User: The target is a PaaI family thioesterase from Eubacteriales, possibly a single domain of it, and the binder is a 64-residue minibinder.

Target sequence: MERGCEMEREIKEHKVAEQIPWRETCFGCNDGVSEGVGMRAYVTDDGYVVGLCRAKTEHQGFPDTVHGGIIATYFDEVLWHATRIGDSETIAMTVEIKVTYLRPVGIGQELRIVAGPARVEGRHIYVDGFLLLEDGQTAAKALAHYIALRPENGLNQTETCRVKHPQTSGPETVRF

Starting binder: EELFYLEKGNKSLRIFPSVFDPKKYRVVVKRKTKGKLDMYVAEIDLNDEKDREELIELIRKVLQ

Here is the predicted structure of the unmutated complex.
């Protein structure tokens, strides 16, 4: 019979390398949309995408608990950026996001959403992620599946609404 | 924690422990550019031959 934890997860400091630009009209990332999630996304110097947000009262499902659909939005916003590392030639379109809910997420929590490496199999891209509560417990996990499309085959858009944040207000490190 | 660092010209290669798989290393190759995410990331299992060959090739590309 196995005893104790399956694996000791050591929380570490990860240095922020840069902030990912946000889109003006995006529900998940645009801080100017009052009903939006307000996700701020960063790339660490060891190549992870990490999203930071505070659980808003407007997003509760059960009292004082973030709605499960909003948690899926957290993952959708953050994990997608992992598909962009090293790839500027295609557009990744979401096919499926599978979310496993482990613990309730309290309103007012400062959340960290961490995206793992993009795993590419032909046109298919898979990204794992997890959501951490302030205390470091994992509240949810996700597996996202994307399909890569060439711009001429579908969404041929130049992102023109990007506005870089003023640089100096972001965190220097993130723990996960 | 950075375990290895290599830099030449506008390219760098860094190696870290993997958060998602403790048996793997995360290798980050970066090219100096303006305002873009310009990095390549690989997860390397040193016990896997293809992964070892990928790591060697990444190092060669940085040193070119």

Where do they meet?

Model: The site spans target strands and loops, including acidic D45 and D46, aromatic Y48 and F130, and the stretch from V114 to P117. The binder approaches with its own strands and loops. All structures and binding effects here come from computed predictions, not measurements.

User: Taking the start as the current lead, what happens to affinity with K36E and V41I?

Model: Predicted affinity holds steady, so neither swap is kept. The binder's loop residue 36 goes from grazing target E18 to packing on A17 and E18, with a backbone hydrogen bond to E18. Placing acid beside acid may offset that gain. On strand 4, I41 packs against target I85, which V41 only brushes.

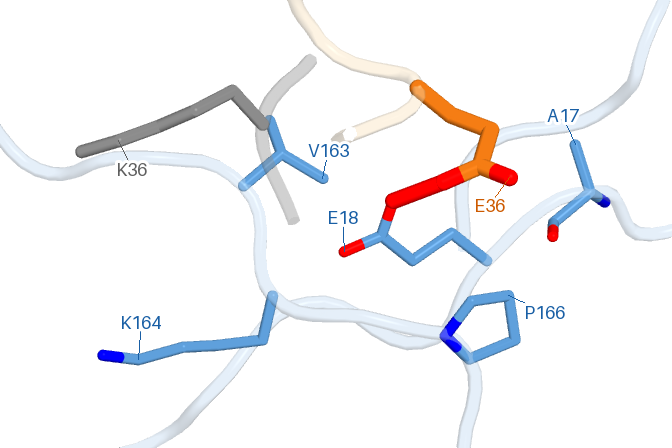
K36E near target A17 and E18, with the old side chain gray, the new one orange and target residues blue. The close-ups each come from a single predicted structure, whose polar contacts are dashed; the description keeps to bonds found in a majority of the models.

User: Verdict on F16L, L37A and E43L?

Model: Predicted to be detrimental, and the lead stays. In the lead, F16 on strand 2 rests on target D45 and D46, loop residue L37 on E18 and V43, and strand 4's E43 on P117. The variant has no reliable placement. Shrinking two hydrophobic side chains may remove too much packing.

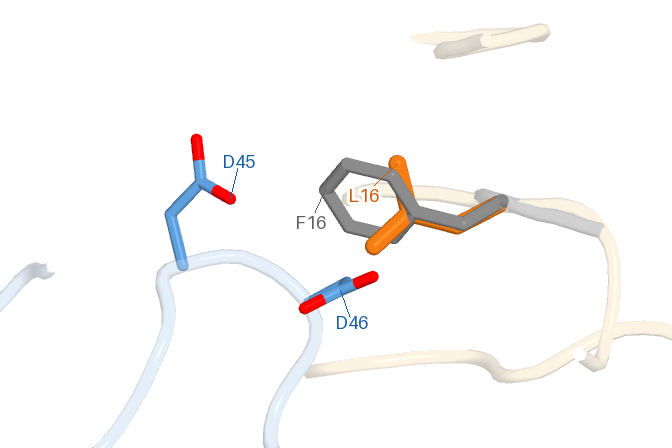
F16L overlaid on the earlier pose, beside target D45 and D46.

User: Do V19I, F20Y and M39L give the target a stronger partner?

Model: No, a predicted weaker one, so they are dropped. The binder's V19 and F20 share a loop that covers target Y48 and F130, while M39 on strand 4 lies against V43 and I85. An added hydroxyl or altered branching could disturb these fits, but without a dependable complex the cause stays open.

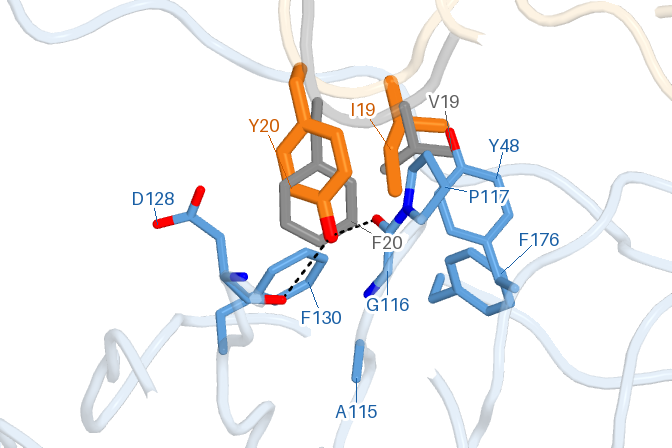
F20Y and V19I near target Y48, D128, F130 and F176.

User: What is the expected outcome of M39G with E43Y?

Model: Probably diminished binding, with no convincing pose, and this round changes nothing. Glycine removes the side chain that packs on target V43 and I85, and may loosen strand 4 where its backbone bonds to target G86. Tyrosine adds bulk where binder E43 meets P117.

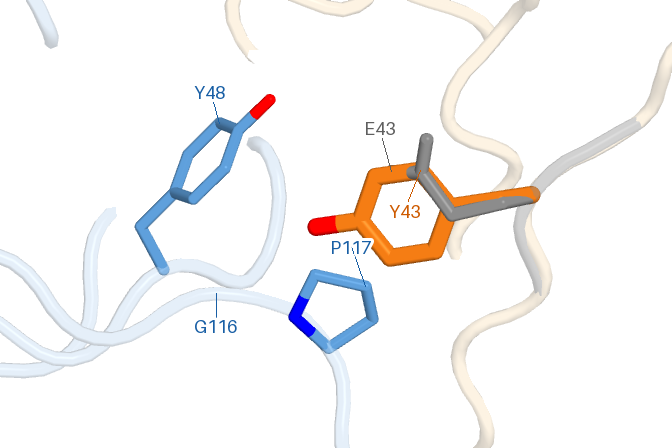
E43Y overlaid on the earlier pose, near target Y48, G116 and P117.

User: How does affinity respond to R26T and Y40R?

Model: Predicted affinity rises sharply, and this becomes the current lead. On strand 3, R26 hydrogen-bonds to the backbone of target D46 and G47. T26 bonds to Y48 instead, while still packing on it. On strand 4, residue 40 merely shifts from skimming target I85 to skimming G86.

Binder M39 gains packing on target D45 as F16 loses it, V41 reaches P117, and E1 forms a salt bridge with target K12. The shorter threonine may let the sheet settle closer, though the two swaps share the credit.

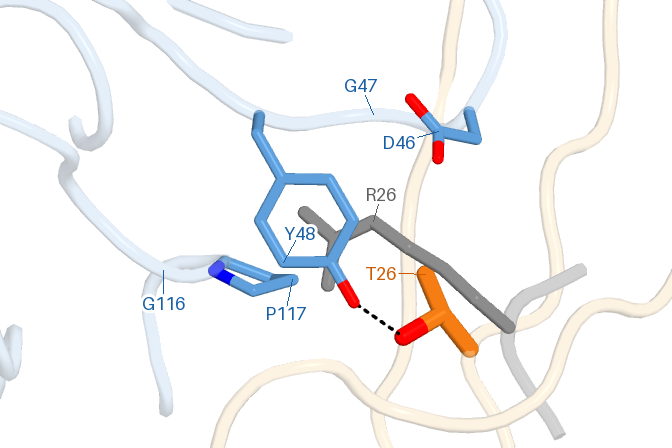
R26T beside target D46, G47 and Y48.

User: And the verdict on E1G with F16Y?

Model: Neutral in the predictions, so the lead is unchanged. Glycine at the binder's tip gives up the salt bridge to target K12, while Y16 on strand 2 packs on D46 just as phenylalanine does. Binder K30 replaces R14 as the partner of target D45, which may preserve the charge pairing.

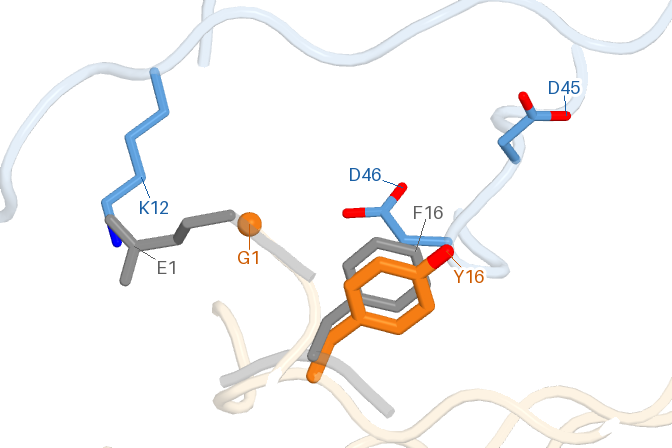
F16Y and E1G with target K12, D45 and D46.

User: Would V19L, T26W and V41R make a stronger partner?

Model: No, a far weaker one by prediction, and all are discarded. Loop residue V19 normally nestles against target Y48, F130 and F176, strand residue T26 bonds to Y48, and V41 lies on G47 and P117. Each replacement is larger, so crowding is plausible, although no trustworthy pose shows where.

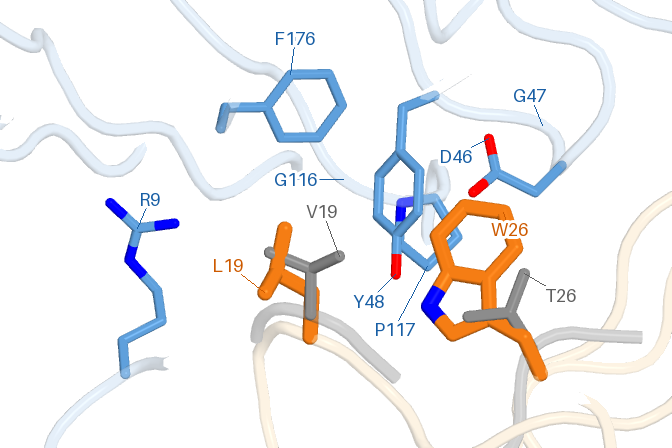
V19L and T26W near target G47, Y48, P117 and F176.

User: What should I expect from E1R, F20W and V28D?

Model: Probably much diminished binding, so the lead stands. The complex is too uncertain to read, but each swap carries a risk. Terminal R1 turns attraction to target K12 into likely repulsion. W20 enlarges a loop ring already fitted among target Y48, V114 and F130. D28 puts an acid on strand 3 where valine touches target D46.

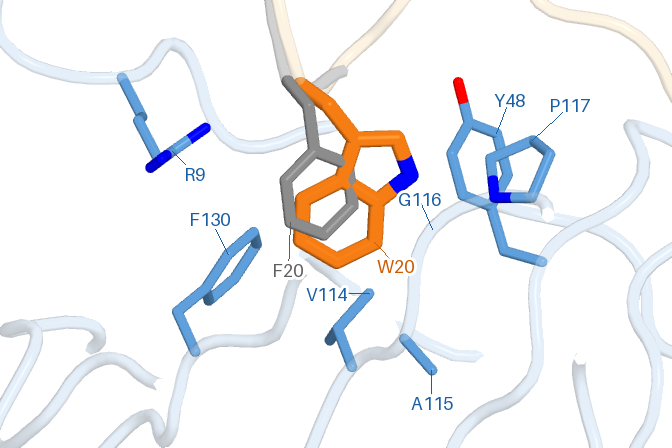
F20W overlaid on the earlier pose, among target Y48, V114 and F130.

User: What do Y5A and V41A do to affinity?

Model: Modelled affinity rises, and both swaps enter the lead. Binder position 5, on strand 1, has no lasting target contact either way. On strand 4, A41 keeps valine's packing on target G47 and P117, so a methyl group seems sufficient there. Binder E1 loses its salt bridge and E43 its packing on P117, so the contacts don't explain the gain.

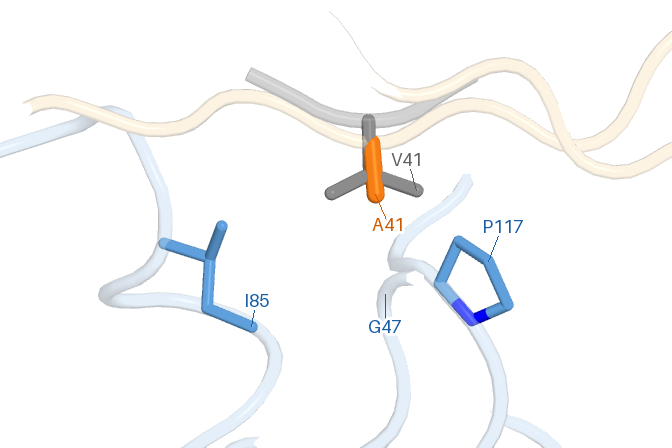
V41A with target G47, I85 and P117.

User: Your verdict on F20A and R40H?

Model: Predicted to be highly detrimental, and neither is retained. In the lead, the binder's F20 ring spreads across target Y48, V114 to G116 and D128 to F130, a surface alanine cannot cover. Strand 4's R40 hydrogen-bonds to the backbone of target G86, which shorter histidine might miss. With no credible pose, these remain inferences.

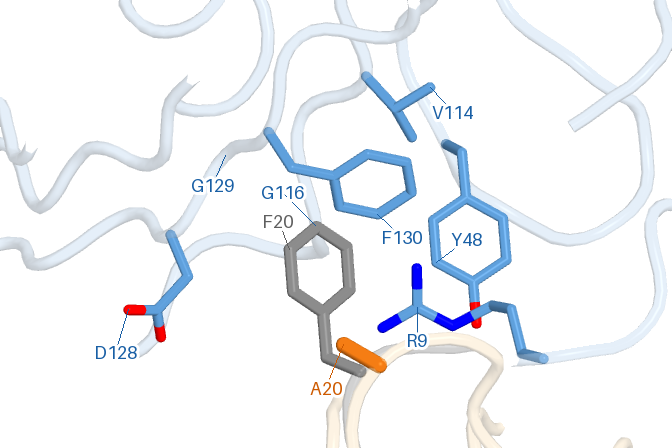
F20A overlaid on the earlier pose, near target Y48, V114 and F130.

User: Does the target get a stronger partner from S12T, K30R and A42M?

Model: Yes, a predicted stronger one, which takes over as the current lead. Binder residue 12, on strand 2, stays clear of the target. On strand 3, R30 brushes target D45 as lysine does, and now A17 too. On strand 4, M42 grazes P117 just as alanine does. Threonine generally suits strands, but such faint contact changes leave the improvement unexplained.

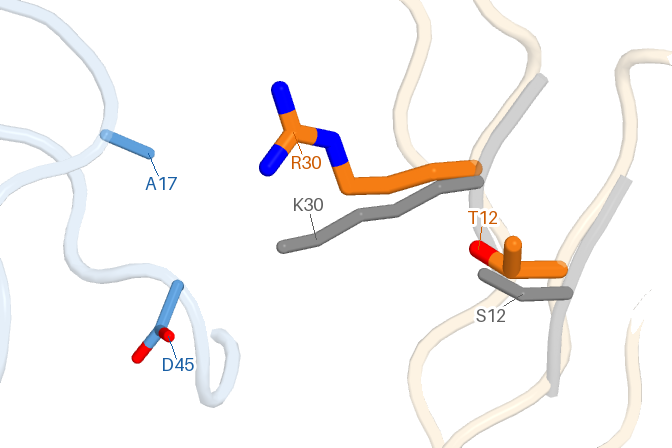
K30R and S12T, with target A17 and D45.

User: What outcome is expected for K23R and V28M?

Model: Probably far poorer binding, so the lead holds. The binder's loop residue K23 has no steady target contact, and arginine keeps its charge. That points tentatively to strand 3, where long methionine replaces compact valine against target D46, but the variant yields no reliable arrangement to check.

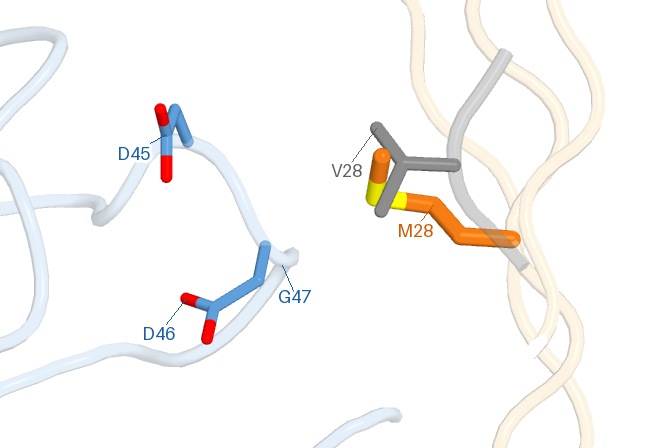
V28M beside target D45, D46 and G47.

User: Where does affinity go with A41L and E43S?

Model: Predicted affinity falls steeply, and both strand 4 swaps are set aside. L41 adds target I85 to its contacts with G47 and P117, while S43 loses a faint touch on P117. Binder F16 regains target D45, but M39 leaves it, and T26 loses both its bond and its packing with Y48. Leucine may be propping the sheet away from the target.

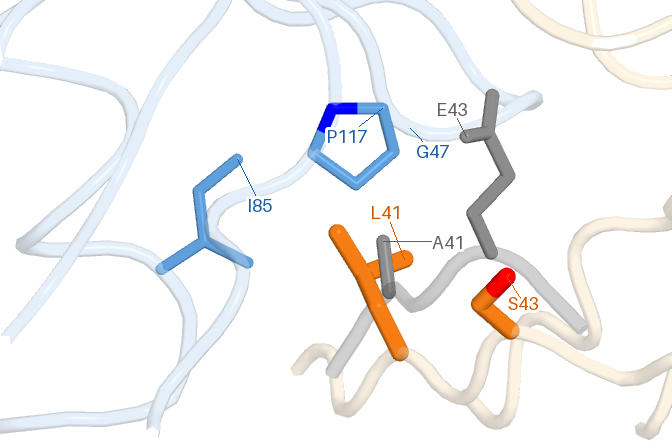
A41L and E43S near target G47, I85 and P117.

User: Verdict on R14A with K23E?

Model: Detrimental by prediction, leaving the lead in place. Alanine on strand 2 removes the salt bridge to target D45, and binder L37 comes off target E18 and V43. Loop residue 23 stays out of contact. Both swaps make the binder more negative, which probably suits this acidic site poorly.

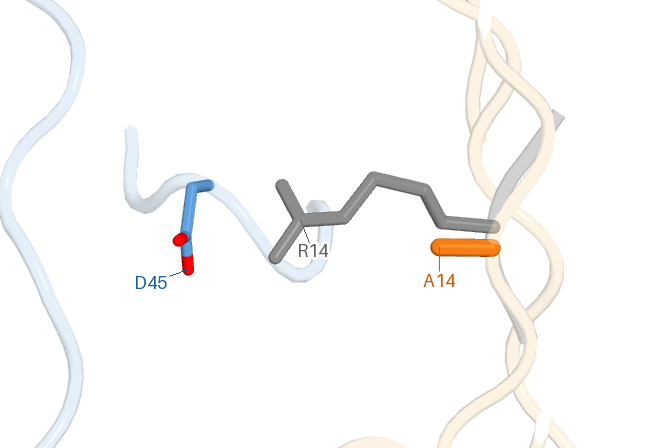
R14A beside target D45.

User: Is the binder a stronger partner with T26I, R40W and A41V?

Model: No, it is modelled as weaker, and none carries forward. Lacking a hydroxyl, I26 on strand 3 leaves target Y48 for P117. On strand 4, W40 loses arginine's light contact with target I85 and G86, V41 adds I85, and M39 leaves D45. Binder E1 regains target K12, but that apparently cannot make up for the losses.

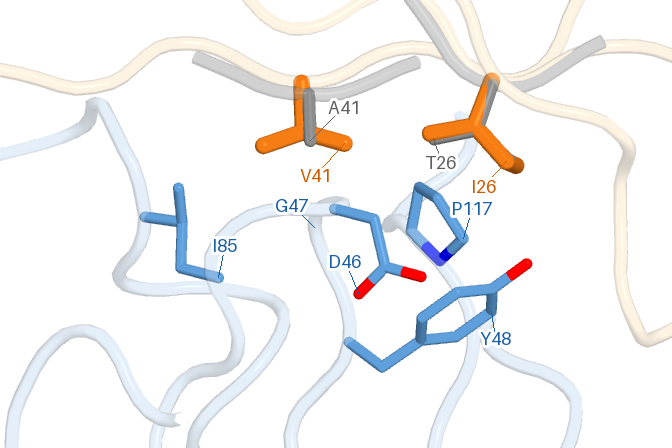
A41V and T26I near target G47, Y48, I85 and P117.

User: What is the likely result of V28F and A41P?

Model: Binding is expected to be greatly diminished, so the lead remains. Phenylalanine puts a large ring where strand 3 meets target D46. Proline, replacing the alanine against G47 and P117, lacks a backbone NH and could distort strand 4. No well-defined complex emerges to separate these effects.

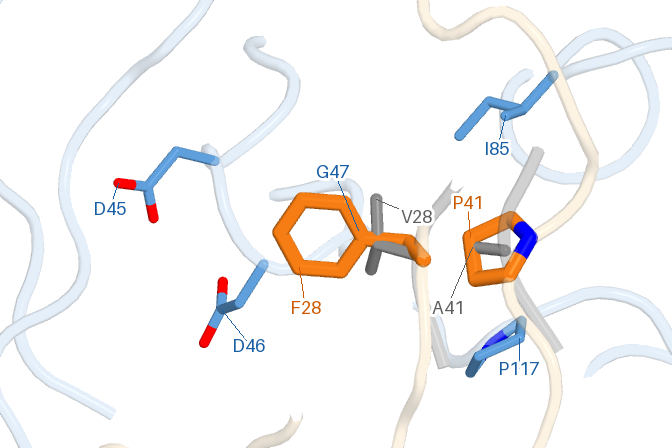
A41P and V28F near target D46, G47 and P117.

User: What happens to affinity with V19I, L37K and E43Q?

Model: Computed affinity falls, and the swaps are not adopted. In the binder's loops, I19 keeps valine's contacts, including the backbone hydrogen bond to target Y48, but K37 loses leucine's packing on E18 and V43. Strand 4's Q43 settles onto target P117, as does T26, which stops packing on Y48. F20 also loses target V114. Trading leucine's nonpolar surface for a charge may contribute.

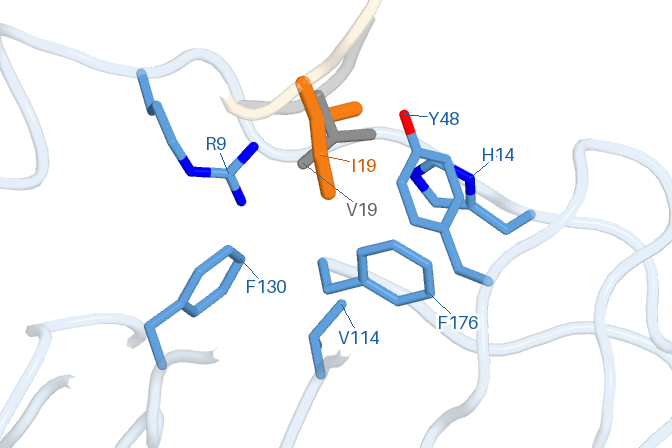
V19I among target Y48, F130 and F176.

User: What is the verdict on L37M and M39D?

Model: Strongly detrimental in the model, so neither stays. Loop residue M37 fails to hold leucine's contacts with target E18 and V43. On strand 4, D39 keeps the backbone bond to target G86 but loses packing on V43, D45 and I85, and brings negative charge near E18. Binder F16 picks up D45, apparently too little compensation.

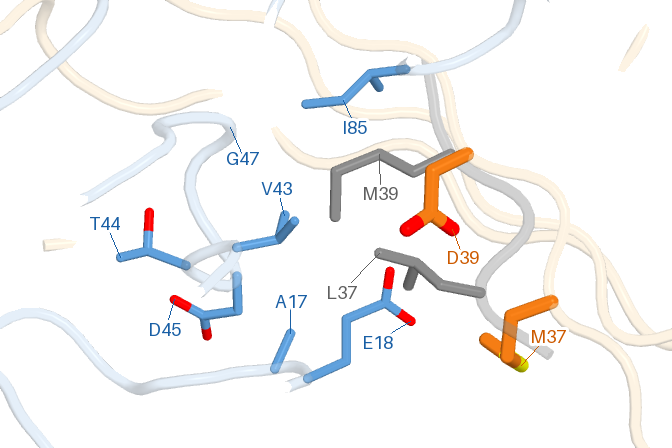
M39D and L37M near target E18, V43, D45 and I85.

User: Which design is best overall?

Model: The one carrying Y5A, S12T, R26T, K30R, Y40R, V41A and A42M. It has a confidently modelled interface and is predicted to bind far better than the start.

Final binder: EELFALEKGNKTLRIFPSVFDPKKYTVVVRRKTKGKLDMRAMEIDLNDEKDREELIELIRKVLQ

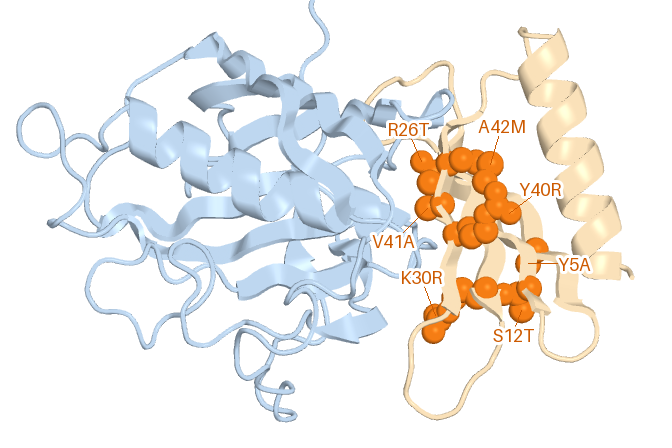
The final complex, with the target pale blue, the binder pale orange and side chains that differ from the start as orange spheres.

User: So what does this target want from a binder?

Model: The predictions favor a hydrophobic loop, V19 and F20, over target Y48 and F130, beside a closely fitting sheet. That sheet does best with small, polar T26 bonding to target Y48, compact V28 on D46, and alanine at 41 against G47 and P117. Isoleucine at 41 is tolerated only in the starting design; larger residues there accompany losses once alanine is in place.

They also favor binder L37 and M39 covering target V43, with the backbone of 39 bonded to G86, an aromatic ring at 16 on D46, and a positive charge such as R14 facing D45.

They disfavor replacing F20, adding bulk at 28, putting proline in strand 4, and placing acids at 28 or 39 near the target's own. Because the swaps come in groups, these single-position preferences are inferences.